# Shaping a helical minibinder against a DUF5666 domain protein

A methionine ended the chain of the target, a DUF5666 domain-containing protein from the Rhizobium/Agrobacterium group, and two helices of a 68-residue minibinder met around it. Nothing described here was measured: every structure and outcome is a computed prediction.

Target sequence: MRIYLKTILSSLALAAIVGVSAPHDANAADRIRVHGTVENLDGDTLKIKDSDGRDIVVKIASGLKVLGVKNASAADIKAGDFVGIGSQPAAGGINSAVQVVIFPASMKGTGEGDRPWNVRPNGSMTNAAVANAVKDVNGQTVTLAYKGGERKVSIPDGTKIVALTPATREDLKPGAAVSAQGVDSGDQTLAADRLAVGLDGATPPM

Starting binder: DEEEELKEAAAKALQLLFDSLFEPGNTFDDYFEKEGLYDSEEGRRKRRLYEDFFLEIFDEMVDKLNEN

Folding the sequences together gives this model.
């Protein structure tokens, strides 16, 4: 299953990554996800305050993978970037962006395509390379190139834009938004092996 | 067929990751509950497929962000 899954991901236009077979536990049991704000990190004990104000204790598992998310602006989007854009129909036949992710350059081609996106009526999610970006008075218009097509999307000033960025457990500072997932260690304690942290108030994924 | 199901699952996992970047909370768990993926053997199998693809996507992003 593990090797087959990696091959299928490559076939789905994910970035072609030659034979990376990092050890991956094929038997990830039922996954538990928690979200909140970092209260304290002491050794491998992470305390998170959830939206109800309750303390959740999370144990950091060995081999933790940490993903960072930071706020970005339209000026950070350049030709050659790989982006994910959720957009909706607008006047003039060019969709208007609702939200944008700037993916790592190494992820170019990942999930490439244009698909229905049900967050907005007749919305589209487009994962594509930026072929061209043209600034205008109220934002910019990008031309997105993907296998099988091309699409122009208007990105107005104020559009929510984030970038994925390197992070480590040292970014788990009090006040940071965090999402953690892993397996139940049996004492109502999450053993987290993946963690995403929002930098500068960004919302981490999961 | 099985290959098409895997392609659909990978695409859905990426969409859920994308959506979760803009909404605090449990985007994956909410989707699984809405689609009834906790309630039957076939639902649980499909849920685990989405989870497996999410983990692969997540790990790839982290690993690639750390490459120089």
């Amino acid at each position: 299953m593990r090797i087959y899954l990696k091959t299928i991901l490559s076939s789905l236009a994910l970035a072609a990554i030659v034979g990376v077979s990092a050890p991956h536990d094929a038997n990830a049991a039922d996954r538990i996800r928690v979200h909140g704000t970092v209260e304290n990190l002491d050794g491998d004990t992470l305390k998170i305050k959830d939206s109800d104000g309750r303390d959740i204790v999370v144990k950091i598992a060995s081999g933790l993978k940490v993903l960072g998310v930071k706020n970005a602006s339209a000026a950070d989007i350049k030709a050659g970037d790989f982006v994910g854009i959720g957009s909706q129909p607008a006047a003039g036949g060019i969709n208007s962006a609702v939200q944008v992710v700037i993916f790592p350059a190494s992820m170019k081609g990942t999930g490439e395509g244009d698909r229905p996106w049900n967050v907005r009526p007749n919305g589209s999610m487009t994962n594509a390379a930026v072929a061209n970006a043209v600034k205008d008075v109220n934002g910019q218009t990008v031309t997105l190139a993907y296998k099988g097509g091309e699409r122009k999307v208007s990105i107005p000033d104020g559009t929510k834009i984030v970038a994925l960025t390197p992070a480590t457990r040292e970014d788990l500072k009090p006040g940071a938004a965090v999402s953690a997932q892993g397996v139940d260690s049996g004492d109502q304690t999450l053993a987290a092996d993946r963690l995403a942290v929002g930098l500068d108030g960004a919302t981490p994924p999961m | 067929d099985e290959e098409e199901e895997l392609k659909e699952a990978a695409a859905k996992a990426l969409q859920l990751l994308f959506d979760s970047l803009f909404e605090p909370g449990n985007t994956f768990d909410d989707y699984f509950e809405k689609e009834g993926l906790y309630d039957s053997e076939e639902g649980r199998r499909k849920r685990r497929l989405y989870e497996d693809f999410f983990l692969e996507i997540f790990d790839e992003m982290v690993d690639k962000l750390n490459e120089n």

That methionine, target M206, lay beside a hydrophobic surface formed by L67, V101, L164 and P205, with the basic residues R31, R33, K65 and R194 nearby. Each step made one or two replacements in the current lead, the best design up to that point, and was compared with it.

## Helix 3 and the loop after helix 1

Step 1 made G25N + V62M. Loop residue G25 had grazed target H35 and M206, while V62 in helix 3 had rested on target K65 and L67. The variant underperformed in silico and was set aside. M62 added target V66 to its neighbours, but N25 found no lasting partner, and the binder's R48 lost its salt bridge to target D30. Either replacement could have been responsible.

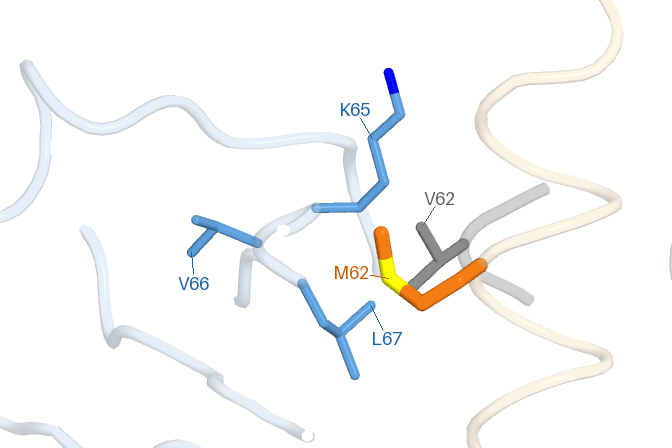
V62M beside target K65, V66 and L67, with the old side chain gray, the new one orange and target residues blue. These views use one predicted model apiece and draw its polar contacts as dashes; only those that persist from model to model count as bonds in the text.

Step 2 introduced F58W + M61W in helix 3. F58 had packed against target K65, L67, R194 and M206, and M61 against target L67, M107 and L164. The modelled interface improved, and this design became the current lead. W58 gave up target K65 but gained L195, A196 and P205, while W61 added target F103. The larger rings probably covered the hydrophobic surface more fully, although their separate contributions were unknown.

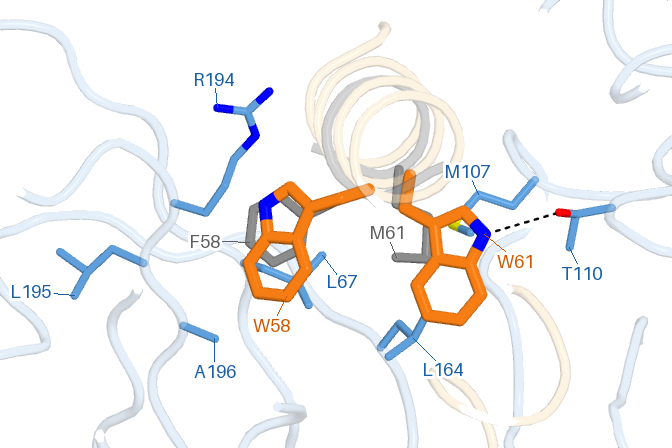
F58W + M61W among target L67, M107, L164, R194, L195 and A196.

In step 3, P24T + L49V changed a loop proline that had brushed target H35 and T203 and a helix 3 leucine that had brushed target L5. The result was expected to be a weaker binder and was dropped. T24 hydrogen-bonded to target Q99, V49 only grazed target M1, and helix 1 lost several contacts. Removing the proline may have loosened the loop, at a cost the new bond did not repay.

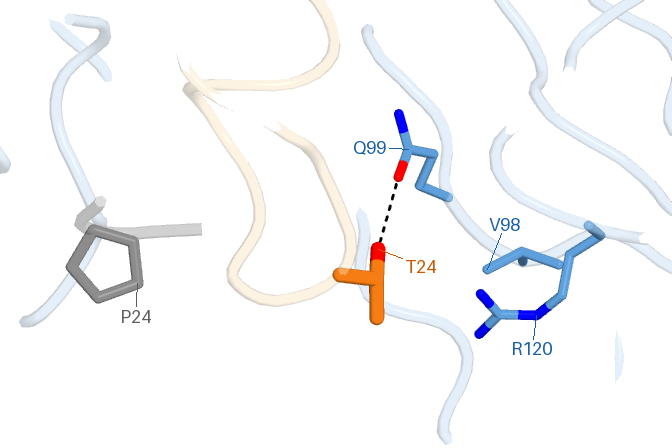
P24T near target V98, Q99 and R120, with the old binder laid onto the new pose.

## Helix 1 and the target's C-terminus

Step 4 made F18Q, replacing a helix 1 ring that had lain across target G84, I85, G86, Q99, V101, W117 and M125. The replacement was predicted to be advantageous and was carried forward. Q18 packed against target F103 and hydrogen-bonded to N127, while the binder's Q15 gained a bond to the backbone of target P116. A well-placed amide apparently suited this partly polar site better than a broadly packed ring.

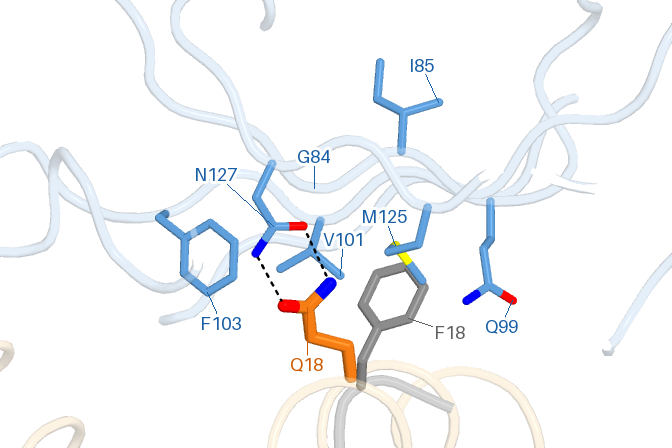
F18Q with target G84, I85, Q99, V101, F103, M125 and N127.

Step 5 tested D19L in helix 1, where the aspartate had hydrogen-bonded to target Q99 and W117. The replacement was predicted to be tolerated, with no clear gain, so D19 stayed. L19 lost both bonds and leaned on target V119 instead. Hydrophobic contact may have made up for the missing polar ones.

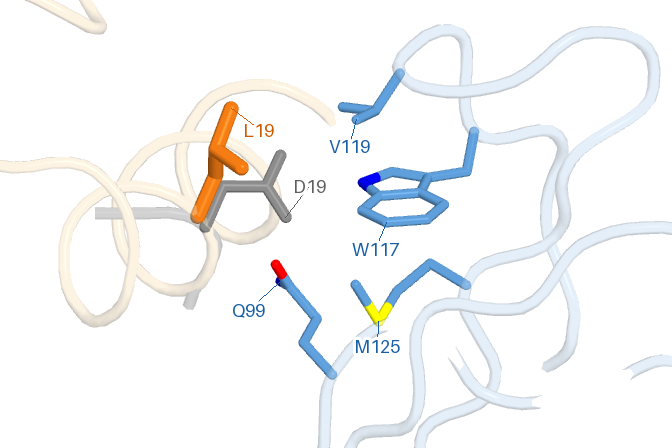
D19L near target Q99, W117, V119 and M125.

Step 6 combined S20K + F28L. S20 in helix 1 had nestled against target P205 and M206, hydrogen-bonding to the latter's backbone, and F28 in helix 2 had touched target R33 and M206. The modelled interface deteriorated severely, and the pair was discarded. No reliable binding arrangement emerged. A long lysine may not have fitted the serine's space, though losing the aromatic ring could also have mattered.

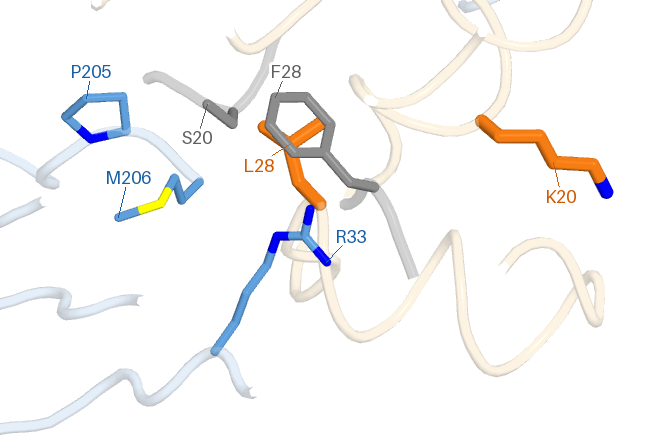
S20K + F28L beside target R33, P205 and M206, with the variant laid onto the earlier design's pose.

Step 7 made G25L alone, at the loop glycine that had only skimmed target M206. This variant underperformed by a wide margin in silico and was not kept. L25 made no stable contact, the binder shifted, and its E51 lost a salt bridge to target R33. Glycine permits backbone angles that other residues disfavor, so the loop may have needed it. That would also fit the result with asparagine in step 1.

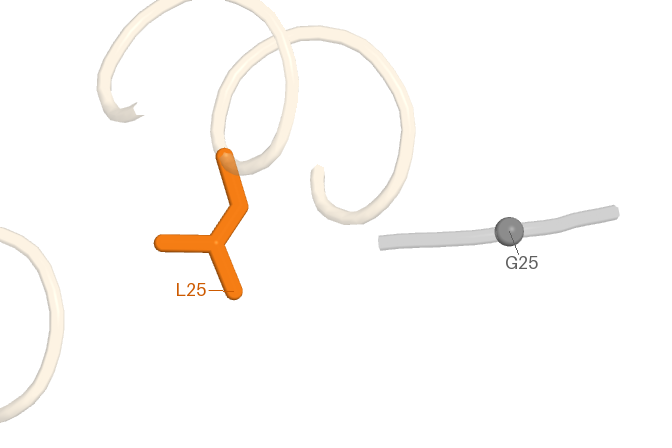
G25L, with the old binder laid onto the new pose and no target residue close enough to draw.

Step 8 paired L21F + E51D. L21 in helix 1 had sat among target V69, V101, V162, L164 and P205, and E51 in helix 3 had formed a salt bridge with target R33. Predicted binding was essentially unchanged, and the current lead stood. F21 touched the same residues and D51 kept the bridge, suggesting some latitude in size when the chemistry was preserved.

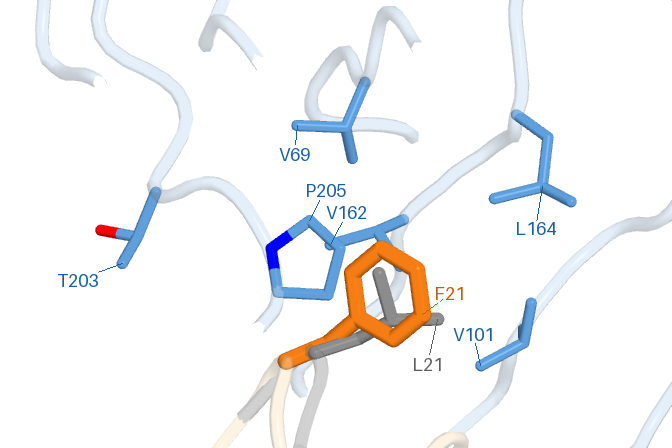
L21F among target V69, V101, V162, L164, T203 and P205.

Step 9 brought L17N + S20D into helix 1. L17 had lightly touched target P205 and M206, where S20 packed and made its backbone hydrogen bond. The pair was predicted to be severely damaging and was abandoned. The binder could not be placed with confidence. Aspartate may have been repelled by the target's terminal carboxylate. As in step 6, however, a second replacement prevented assigning the loss to position 20.

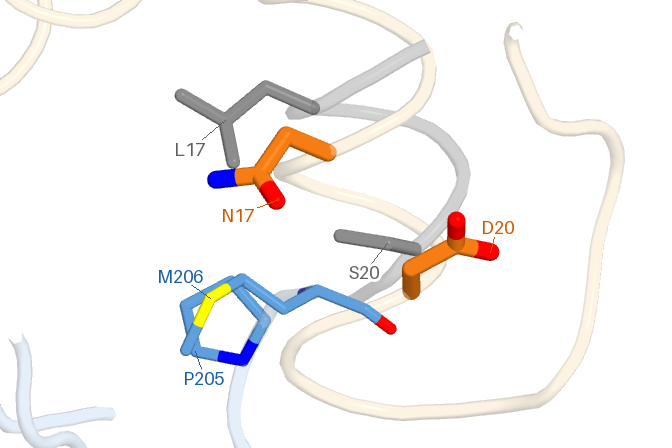
L17N + S20D beside target P205 and M206, with the variant laid onto the earlier design's pose.

## The basic patch and the surface facing helix 1

Step 10 made L55I + N66D in helix 3. L55 had rested on target R194, and N66 had scarcely reached target K65. The variant performed about as well as the current lead in silico and was not adopted. I55 still packed against target R194, and D66 formed a salt bridge with target K65. A bridge near the helix end, probably exposed to water, seemed to add little.

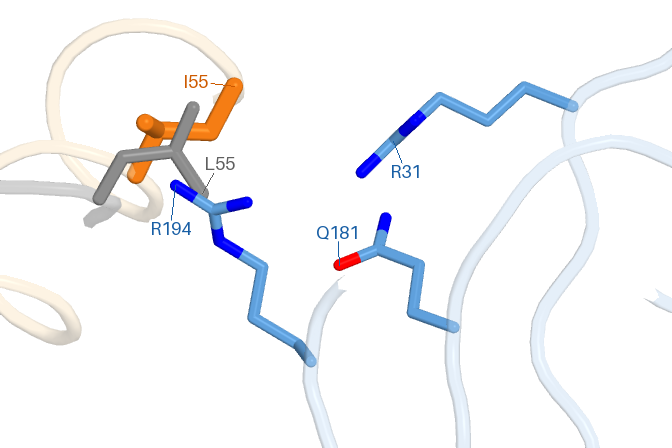
L55I near target R31, Q181 and R194.

Step 11 introduced K7E + L55D. K7 in helix 1 had no persistent partner, while L55 had lain against target R194. The new design was expected to be a stronger binder and took over as the current lead. D55 formed salt bridges with both target R31 and R194, E7 touched target I8, and the binder's T27 gained a backbone hydrogen bond to target M206. An acid between two arginines offered a plausible explanation, but K7E may have shared the credit.

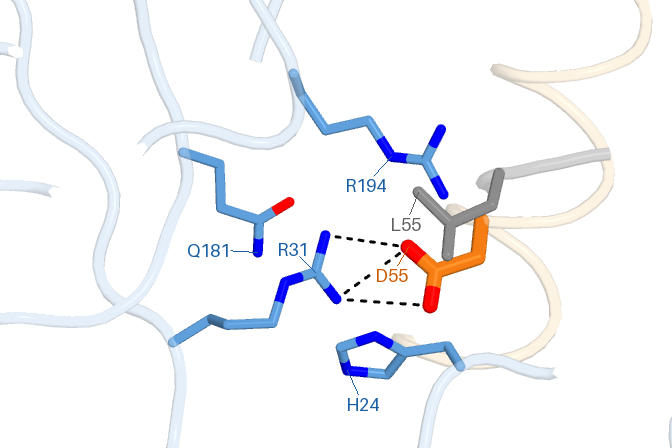
L55D with target H24, R31, Q181 and R194.

Step 12 restored two starting residues through Q18F + D55L. Q18 had touched target F103 and M125 and bonded to N127, while D55 had bridged target R31 and R194. The modelled interface deteriorated, so Q18 and D55 remained. F18 recovered its broad packing and L55 lay against both arginines, but the hydrogen bond and salt bridges were gone. In agreement with step 4, wider contact apparently did not substitute for matched polar groups.

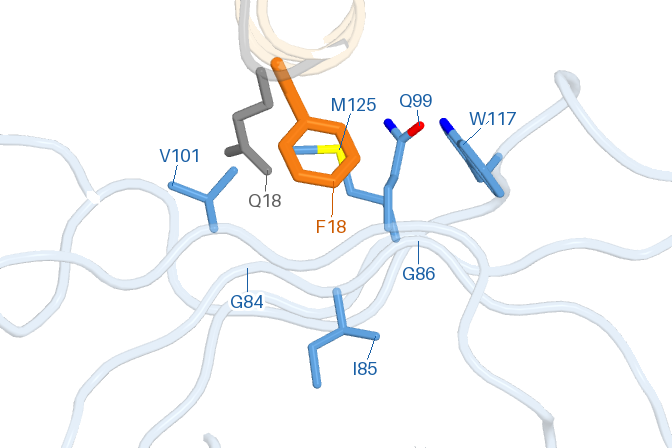
Q18F against target G84, I85, G86, Q99, V101, W117 and M125.

## Helix 1 and the turn into helix 2

Step 13 tried D19K + N26D. D19 had hydrogen-bonded to target Q99 and W117, and loop residue N26 had packed against target R33 and H35. The variant was expected to be a much weaker binder and was set aside. It adopted a different pose, with K19 lacking a stable partner and D26 just reaching target K160. Since leucine had been tolerated at position 19, the lost bonds alone were an unlikely cause. The positive charge or the altered loop may have mattered more.

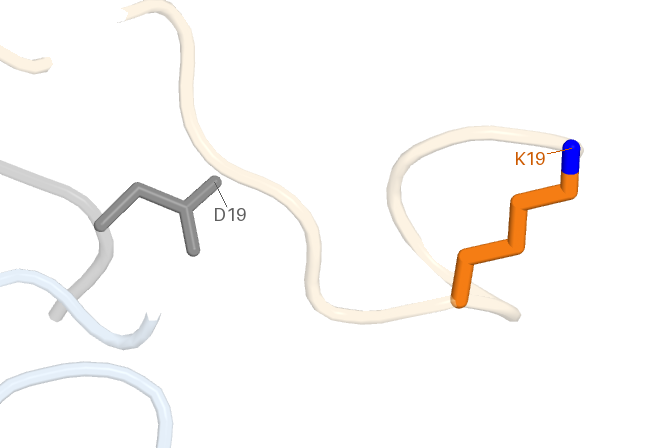
D19K, with the old binder laid onto the new pose and no target residue close enough to draw.

Step 14 combined T27I + R47N. T27, at the start of helix 2, had shared a backbone hydrogen bond with target M206, while R47 in helix 3 had no regular partner by then. The pair was predicted to be damaging and went no further. Neither new residue held a contact, and the binder's D55 lost its bridge to target R31. Threonine often caps a helix, so isoleucine may have disturbed the local backbone, although R47N could have contributed.

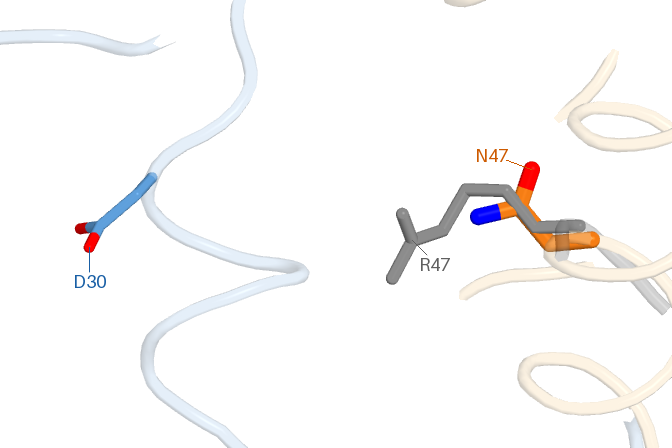
R47N near target D30.

Step 15 made Q15H in helix 1, where glutamine had bonded to the backbone of target P116 and packed against M125. The modelled interface neither improved nor deteriorated appreciably, and Q15 was retained. H15 kept target M125 and exchanged the hydrogen bond for packing against target R115, apparently an even trade.

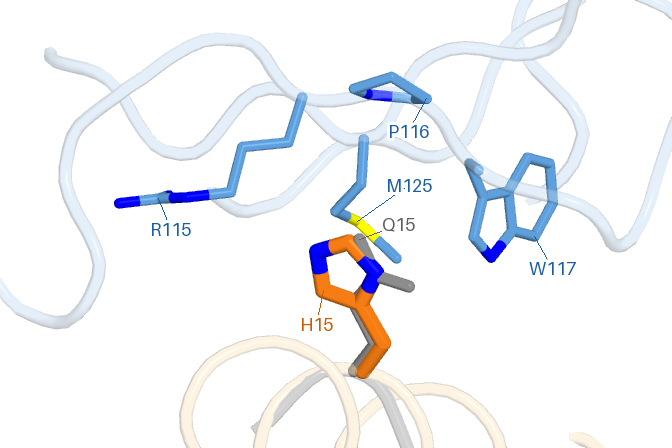
Q15H beside target R115, P116, W117 and M125.

Step 16 placed E3D + L14P in helix 1. E3 had made only glancing contact with target Y4, and L14 with target G111 and N127. The variant greatly underperformed in silico and was discarded. The binder took a different pose, and neither new residue engaged the target consistently. Proline lacks the amide hydrogen that a helix needs, making it the likelier cause, though it was not tested alone.

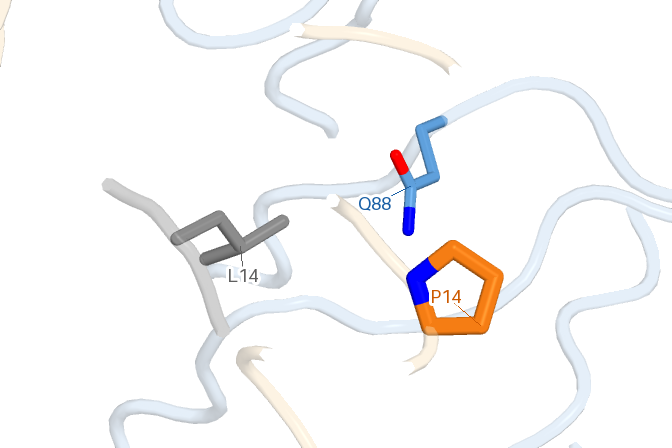
L14P near target Q88, with the old binder laid onto the new pose.

## The whole interface

The best design overall came from step 11 and carried K7E + F18Q + L55D + F58W + M61W. It far outperformed the starting binder in silico, and its interface was predicted with confidence.

Final binder: DEEEELEEAAAKALQLLQDSLFEPGNTFDDYFEKEGLYDSEEGRRKRRLYEDFFDEIWDEWVDKLNEN

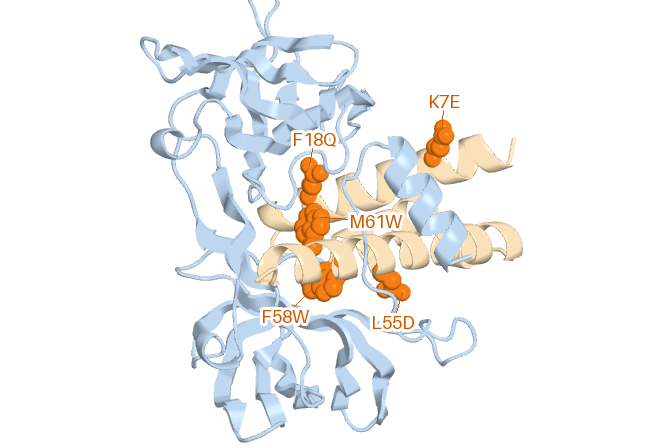
The final complex, with the target pale blue, the binder pale orange and side chains that differ from the start shown as orange spheres.

The predictions favored a hydrophobic core bordered by matched polar groups. Large aromatics at binder positions 58 and 61 covered the surface around target L67, F103, L164 and A196, supported by L21, F22 and L65. Glutamine was preferred over phenylalanine at binder position 18, where it reached target N127. Acids at binder positions 29, 51, 55 and 59 complemented target R31, R33 and R194, while positions 15 and 19 allowed some variation.

Around target M206, the predictions favored keeping the binder's small S20, its G25, and T27 and F28. They argued against a bulky residue at position 25 and, on the less certain evidence of paired replacements, against charge at position 20, lysine at position 19 and proline within helix 1.